Q: A lysine on one of the target's helices meets both the backbone and an acidic side chain of a nanobody's CDR3 loop. What surrounds it? The target is a bacterial SRPBCC family protein, possibly a single domain of it.

Target: MSVWFAGENEVGCDLAKVRQTFDDPGKHYVGVVGLMPGLTSVELVESGSDFVTIRTNEGIMKRTSIRKRVEADRLVVELDEVYEAGSRVTVTGHFSDEFTTTGTGVNHRLVISDVEAPGLLGSLYRRFGGKKMGNALLAAHKAYLET

Starting nanobody: EVQLVESGGGVVQPGGSLRLSCAASGFIFSDNDMYWYRQAAGIERELIASILDSGGTQYVDSVKGRFTISRDNSENTMYLQMNSLRAEDTGLYYCAKFTDEDDGSVLQTILEGTVWGQGTLVTVSS

Predicted complex (target, then binder):
């Protein structure tokens, strides 16, 4: 396992709301992805209990093998993603989102790992994308959950 | 003010060679990865080579073995040595660097770049 991004933020909601939004993964991930910078169209293509396929203005995002581990004070969601972006870049990776109740809200810890992207364009994506992608995902989850 | 100035373009016959230069100013050159892009008429700008701040290099398959990227940190200059030139190498050649202070997606940043030179024209004619 090689870590591409690890970070966390605080979300001003309770854990019950977080669990509730993950009961509909399609709605949850379309809502989060739609708040990402530079994504001007975000549409649900299909979803099920353990997968979501999203069309963006850049390409097709396939989130699969979605697993939830529900604990008394914590929710852990893990998934694999294939992003066929810009027709010239395919990026794969593993995502782990951990939500832990705090005294005043929820701590969200995001780890993105095992990122692969072939070619020179893919190497550039891997070198520069981690901080930008990870911070954007943390901010988008926060914005989505605090509505 | 960040500036990148390409030079060294010209007209050559197939099989010929050119050496491009990119003179950089307004930032700490040795701390930055640097890139070459090219753009043929009617085609999107294409990333062709990279050189890391540590000196590591990568190339797209179409230029690998023919082009060599290098840098001279004491002169704030990046180079592209182009050998065995072909007609399909004709185009404008740009040097570039990135910043992490834009509002676009990751893909928009790497395809378009964030800081560019004016370009230098390379024409390979038979």
């Amino acid at each position: 396992m090689s870590v591409w991004f690890a970070g966390e933020n605080e979300v001003g909601c309770d854990l019950a709301k977080v669990r509730q939004t993950f009961d509909d993964p399609g709605k949850h991930y379309v809502g989060v992805v739609g708040l990402m910078p530079g994504l001007t169209s975000v549409e649900l293509v299909e979803s099920g209990s353990d997968f979501v396929t999203i069309r963006t203005n850049e390409g097709i995002m396939k989130r699969t093998s979605i697993r939830k581990r529900v604990e008394a004070d914590r929710l852990v969601v893990e998934l694999d993603e294939v992003y066929e972006a810009g027709s010239r870049v395919t990026v794969t990776g593993h995502f782990s989102d951990e939500f832990t109740t705090t005294g005043t809200g929820v701590n969200h810890r995001l780890v993105i790992s095992d990122v692969e992207a072939p070619g020179l364009l893919g190497s550039l994506y891997r070198r520069f994308g981690g901080k930008k992608m990870g911070n954007a995902l943390l901010a988008a989850h926060k914005a989505y959950l605090e509505t | 003010e960040v500036q990148l100035v390409e030079s060294g373009g010209g007209v050559v016959q197939p099989g010929g060679s050119l050496r491009l230069s990119c003179a950089a100013s307004g930032f700490i050159f040795s701390d930055n990865d640097m890139y070459w892009y090219r753009q043929a008429a009617g085609i999107e700008r294409e990333l062709i080579a990279s050189i890391l701040d540590s000196g590591g290099t990568q190339y797209v398959d179409s230029v690998k073995g023919r082009f060599t990227i290098s840098r001279d940190n004491s002169e704030n200059t990046m180079y592209l040595q182009m050998n065995s030139l072909r007609a399909e190498d004709t185009g404008l050649y740009y040097c570039a660097k990135f910043t992490d202070e834009d509002d676009g997606s990751v893909l928009q940043t790497i395809l378009e770049g964030t800081v560019w030179g004016q370009g230098t024209l390379v024409t390979v004619s038979s």

A: All structures and binding effects here are computed predictions, not measurements. With each chain numbered sequentially, rather than by an antibody scheme, that lysine is Lys132. The site also offers charged Arg127, Arg88 and Glu58, and a hydrophobic patch of Leu120, Leu121, Leu124, Tyr125 and Phe128.

Q: What does Asp53Tyr, in the nanobody's CDR2, do?

A: It is predicted to be neutral. Asp53 forms a salt bridge with target Arg127, which tyrosine only grazes, so that bridge seems dispensable. The starting sequence remains the current lead.

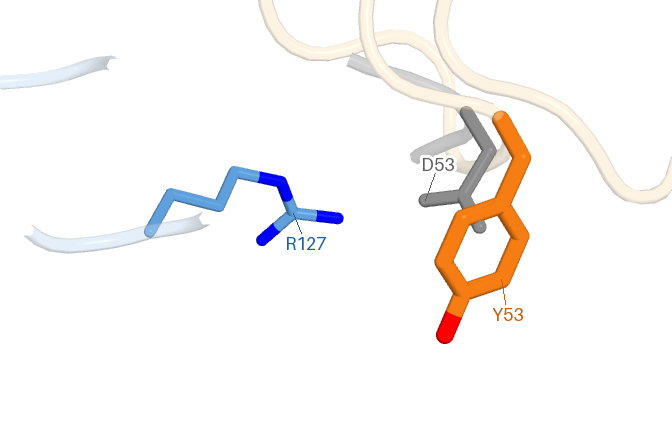
Asp53Tyr beside target Arg127, with the old side chain gray, the new one orange and target residues blue. Here and below, any dashes link polar atoms that lie close in one sampled model; the description keeps to bonds found in a majority of the models.

Q: And Leu52Met, next door?

A: Predicted affinity is about the same, and the substitution is not kept. Both hydrophobic side chains rest against target Arg127, apparently interchangeably, although binder Phe98 loses contact with target Leu124.

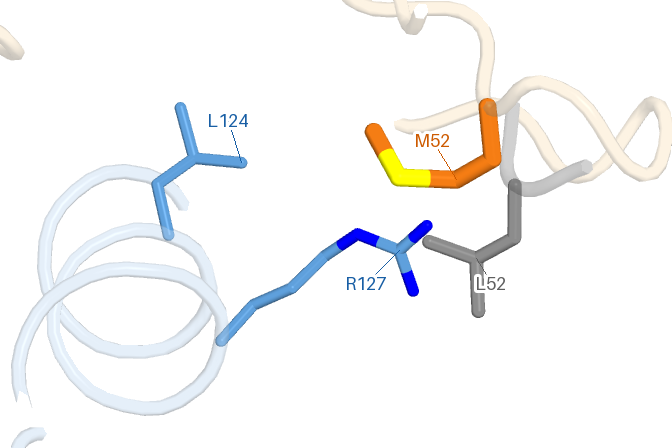
Leu52Met with target Leu124 and Arg127.

Q: What about Leu107Val with Thr109Ala, in CDR3?

A: Predicted affinity increases greatly, and this mutant becomes the current lead. The shorter valine keeps leucine's contacts with target Glu58 and Ala85 but trades Val89 for Tyr83, perhaps fitting more snugly. Alanine gives up threonine's faint contact with target Lys132. Elsewhere, binder Asp33 gains target Phe128, while binder Gln108 loses its hydrogen bond to target Gly38. Neither substitution can take sole credit.

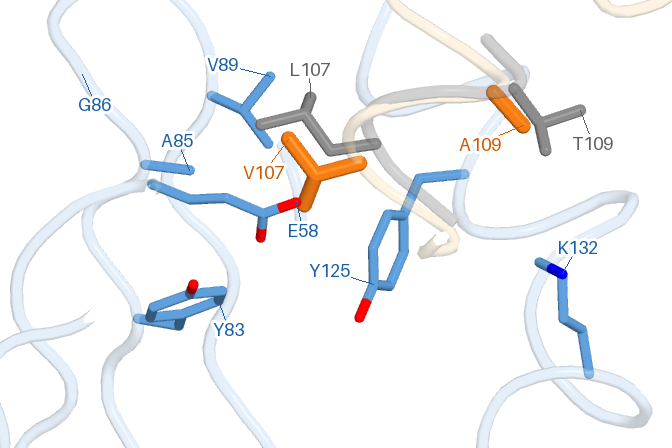
Leu107Val and Thr109Ala with target residues including Glu58, Tyr83, Ala85 and Lys132.

Q: Suppose Val107Leu restores the leucine, alongside Asp100Pro.

A: That pair is predicted to be strongly deleterious. Leucine holds target Glu58 but misses Tyr83 and Ala85, and proline drops a marginal contact with target Lys131. Binder Asp33 also loses its packing against target Arg127 and Phe128, and Asp53 its salt bridge. Proline may distort the loop, but the two effects cannot be separated.

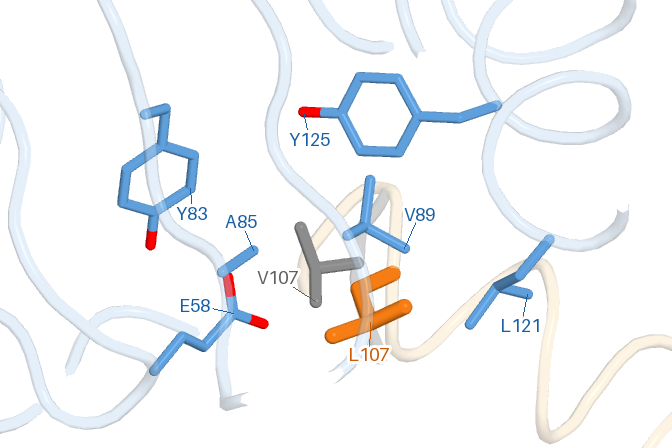
Val107Leu with target residues including Glu58, Tyr83 and Ala85.

Q: How do Asp103Tyr and Val106Trp fare in the same loop?

A: The mutant is far less likely to bind, by the model, and has no reliable placement. Asp103 only skims the target, whereas Val106 nestles among target Tyr125, Gly129, Lys132 and Met133. Tryptophan may be too large there, though the tyrosine could contribute.

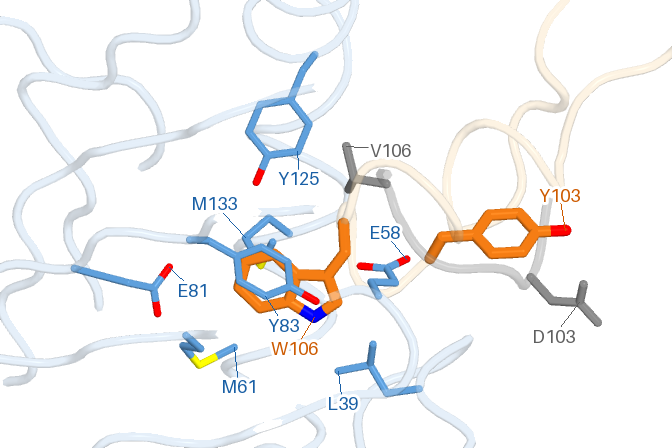
Val106Trp and Asp103Tyr with target residues including Glu58, Tyr83, Tyr125 and Met133.

Q: What happens with Gln58Phe, in CDR2?

A: Predicted affinity decreases sharply, and no convincing complex emerges. Glutamine lies against target Leu120 and hydrogen-bonds to Ser123. Phenylalanine cannot make that bond, and its ring may crowd the helix.

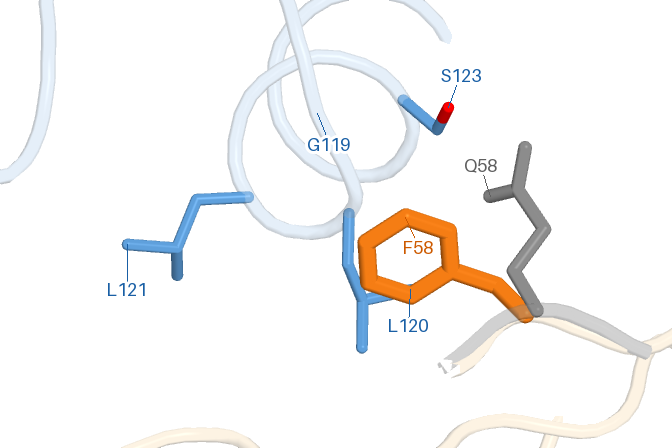
Gln58Phe laid onto the earlier pose, near target Leu120 and Ser123.

Q: And Leu111Glu, in CDR3?

A: It is predicted to be highly deleterious, leaving the binding arrangement uncertain. Leucine contacts target Arg88 and Leu121. Although glutamate could in principle pair with arginine, losing a nonpolar partner for Leu121 probably costs more.

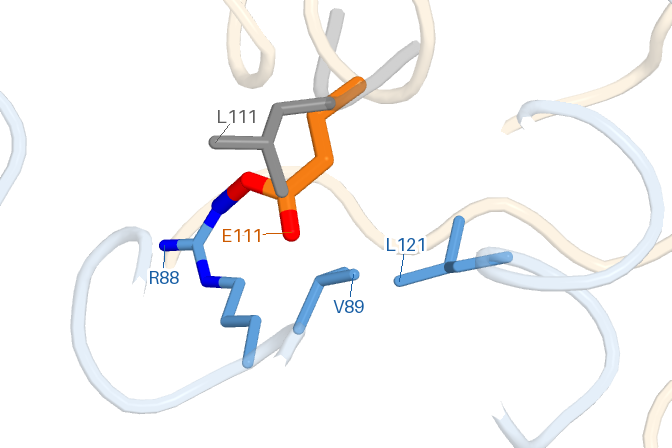
Leu111Glu with target Arg88, Val89 and Leu121.

Q: What of Gly104Phe together with Ser105Ala?

A: By the model, binding is much less likely, with no dependable pose. In the current lead, the Gly104 backbone hydrogen-bonds to target Lys132, and Ser105 to target Glu58. Alanine lacks the hydroxyl and phenylalanine restricts the CDR3 backbone, so either could hurt.

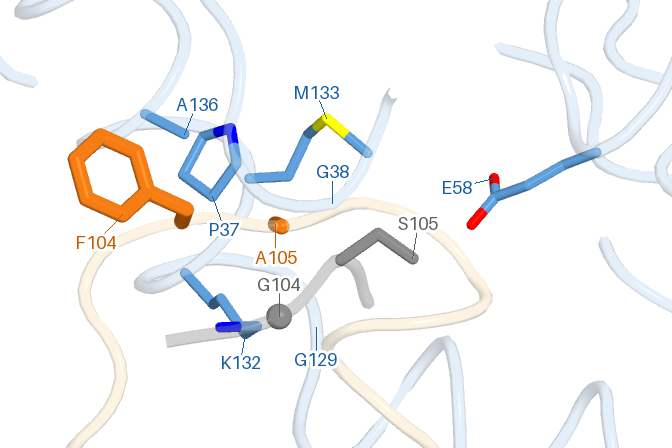
Gly104Phe and Ser105Ala laid onto the earlier pose, near target Gly38, Glu58 and Lys132.

Q: And Gly104Phe alone?

A: Predicted affinity decreases, though less steeply. The backbone bond to target Lys132 survives, so the contacts do not explain the loss; glycine's flexibility may matter. The comparison suggests that removing the serine adds to the double mutant's penalty.

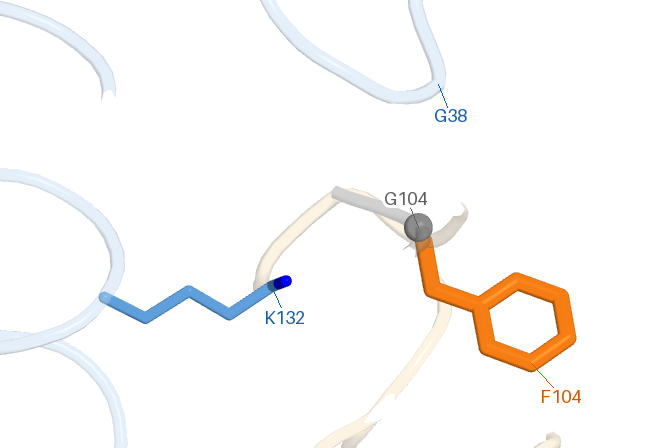
Gly104Phe with target Gly38 and Lys132.

Q: What does Ala109Asp do?

A: It is predicted to be beneficial. Alanine has no lasting target contact, whereas aspartate forms a salt bridge with target Lys132. That lysine already pairs with binder Asp102 and seems to welcome more negative charge. The current lead now carries Val107 and Asp109.

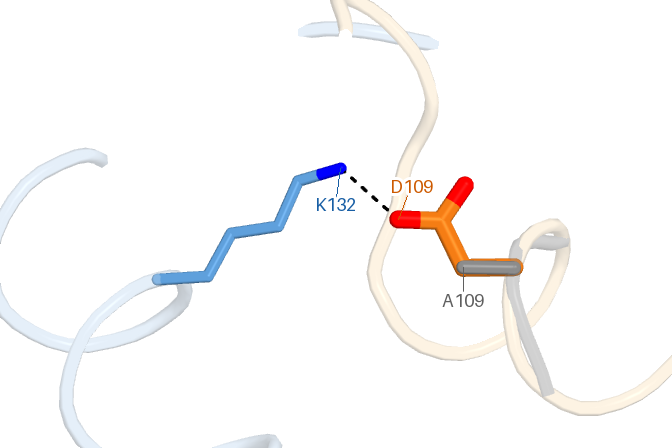
Ala109Asp with target Lys132.

Q: How about Tyr59Asn in CDR2 with Asp102Trp in CDR3?

A: Predicted affinity decreases greatly, and the nanobody cannot be placed with confidence. Tyr59 merely brushes target Leu120, while Asp102 holds target Lys132 by a salt bridge and a backbone hydrogen bond. Losing that charge is a plausible cause, but it is not isolated here.

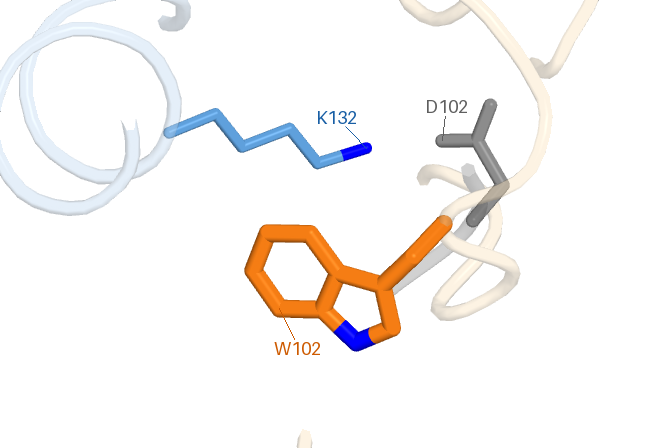
Asp102Trp with target Lys132.

Q: What comes of Phe98Tyr, near the start of CDR3?

A: The mutant is much less likely to bind, by the model. Either ring sits against target Phe128, so the contacts leave this unexplained. The added hydroxyl may be poorly accommodated in nonpolar surroundings.

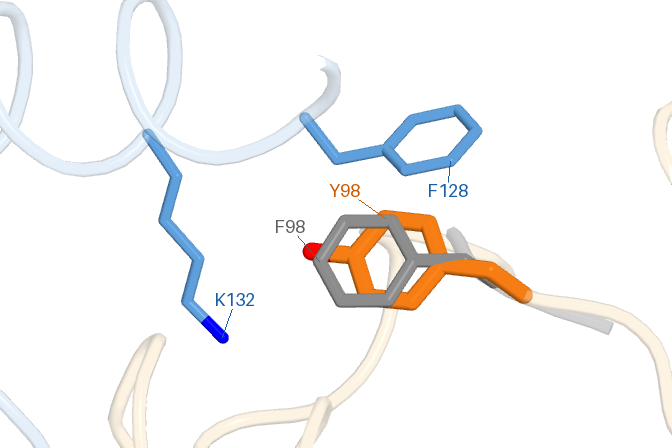
Phe98Tyr with target Phe128 and Lys132.

Q: And Asp33Trp in CDR1, combined with Val107Ser?

A: Together they are predicted to be strongly deleterious, with no trustworthy bound structure. Asp33 pairs with target Arg127 and touches Phe128, and Val107 lies against target Glu58, Tyr83 and Ala85. Tryptophan removes a complementary charge and serine removes nonpolar surface; either may be responsible.

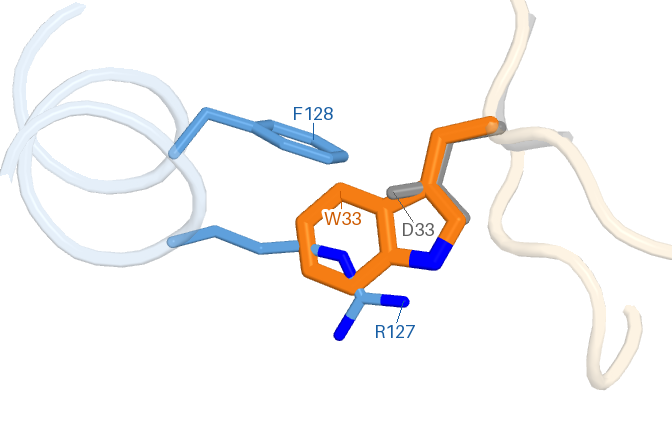
Asp33Trp laid onto the earlier pose, beside target Arg127 and Phe128.

Q: What if Phe98Tyr comes with Glu101Leu?

A: Predicted affinity again decreases sharply. Tyr98 still meets target Phe128, and Leu101 gains a backbone hydrogen bond to target Lys132, where glutamate has no stable contact. However, binder Asp102 loses its salt bridge, and Ile110 its contact with target Val89. Since Phe98Tyr is costly alone, leucine's share is unclear.

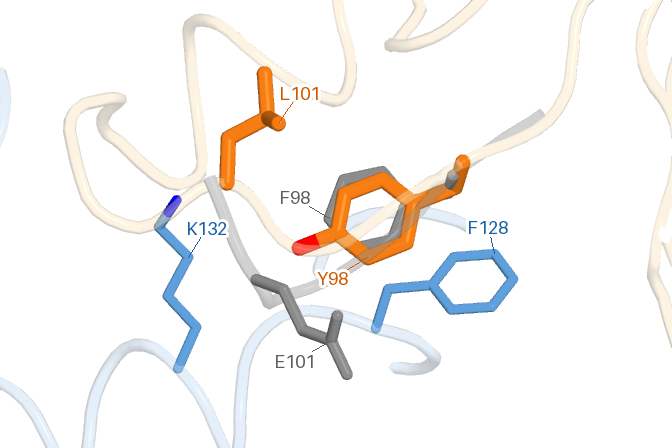
Phe98Tyr and Glu101Leu with target Phe128 and Lys132.

Q: How does Asp102Glu fare?

A: It is predicted to be very deleterious. Despite the same charge, glutamate loses both the salt bridge and the backbone bond to target Lys132, only grazing it and Pro37. Binder Arg45 also loses its backbone bond to target Arg88. Side-chain length appears to matter at this position.

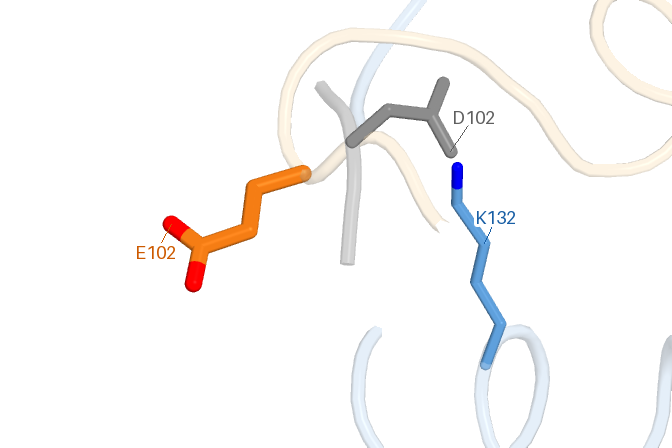
Asp102Glu with target Lys132.

Q: And Glu101Leu by itself?

A: Binding becomes far less likely, by the model. The Leu101 backbone and binder Asp100 now engage target Lys132, but the Asp102 salt bridge disappears. Binder Ile110 loses target Leu121, and Leu111 loses target Arg88. Glu101 may therefore help shape the loop without steadily touching the target.

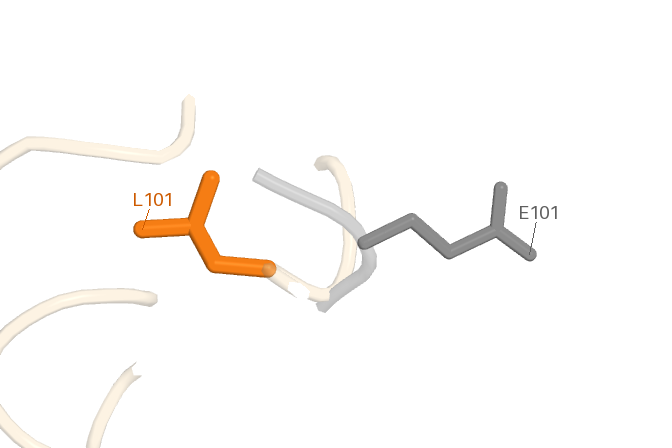
Glu101Leu, with the old binder laid onto the new pose.

Q: What about Thr114Ile, late in CDR3?

A: Predicted affinity decreases steeply. Threonine has no persistent target contact, while isoleucine reaches target Leu124. The nanobody shifts and gains other CDR3 contacts, but its Asp33 lets go of target Arg127 and Phe128, a loss that may outweigh those gains.

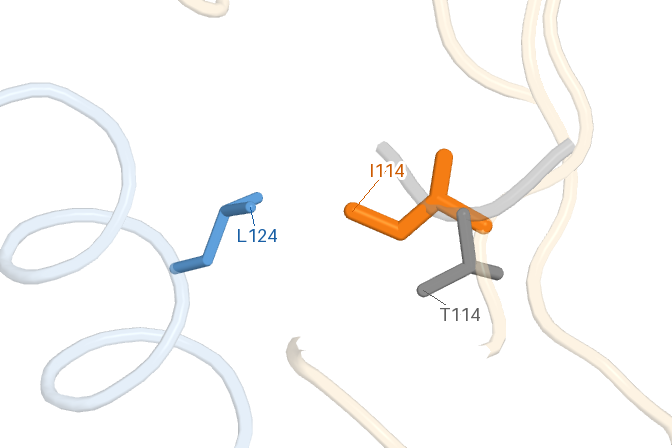
Thr114Ile beside target Leu124, with the old binder laid onto the new pose.

Q: And Leu111Arg?

A: This substitution is predicted to be strongly deleterious, with no well-defined complex. In the current lead, leucine fits against target Arg88, Val89 and Leu121. Arginine might repel Arg88, but glutamate also fares badly here, so the likelier shared cause is lost hydrophobic packing.

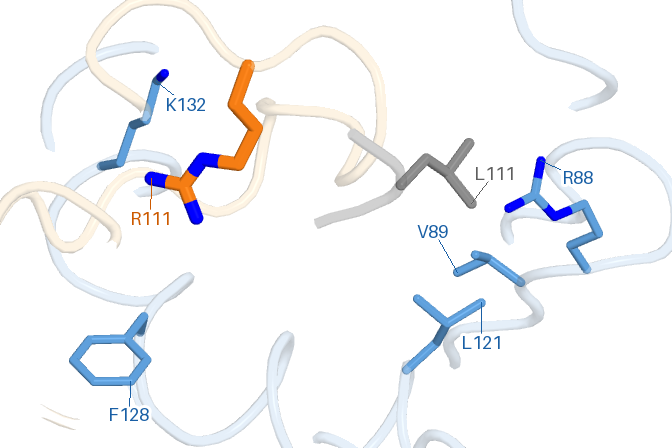
Leu111Arg laid onto the earlier pose, near target Arg88, Val89 and Leu121.

Q: Which design comes out best overall?

A: The one carrying Leu107Val and Thr109Asp relative to the start. By the model, it is far more likely to bind than the starting nanobody, with moderate confidence in its interface.

Final nanobody: EVQLVESGGGVVQPGGSLRLSCAASGFIFSDNDMYWYRQAAGIERELIASILDSGGTQYVDSVKGRFTISRDNSENTMYLQMNSLRAEDTGLYYCAKFTDEDDGSVVQDILEGTVWGQGTLVTVSS

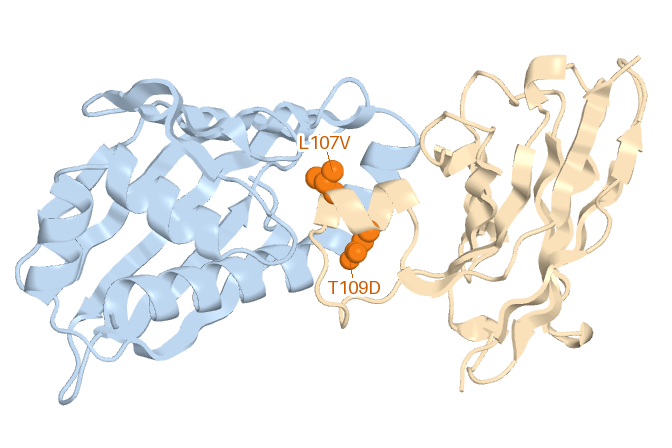
The final complex, with the target pale blue, the binder pale orange and the side chains of Val107 and Asp109 as orange spheres.

Q: So what does this target want from a binder?

A: The predictions favor aspartates at binder positions 102 and 109 around target Lys132, with even glutamate a poor replacement at 102. At target Arg127, binder Asp33 seems more important than Asp53, though it is never changed alone. They also favor nonpolar CDR3 side chains: leucine at 111 and, judging from double mutants, compact valines at 106 and 107. Binder Tyr35, Leu47 and Ile110 cover the hydrophobic patch but remain untested.

On the binder, the predictions favor keeping hydrogen-bonding Gln58 and Ser105, the plain ring of Phe98, and Glu101, Gly104 and Thr114, which may set the loop's shape. They disfavor either charge at 111, bulky aromatics in the middle of CDR3, and new contacts that come at the expense of those made by Asp33 or Asp102.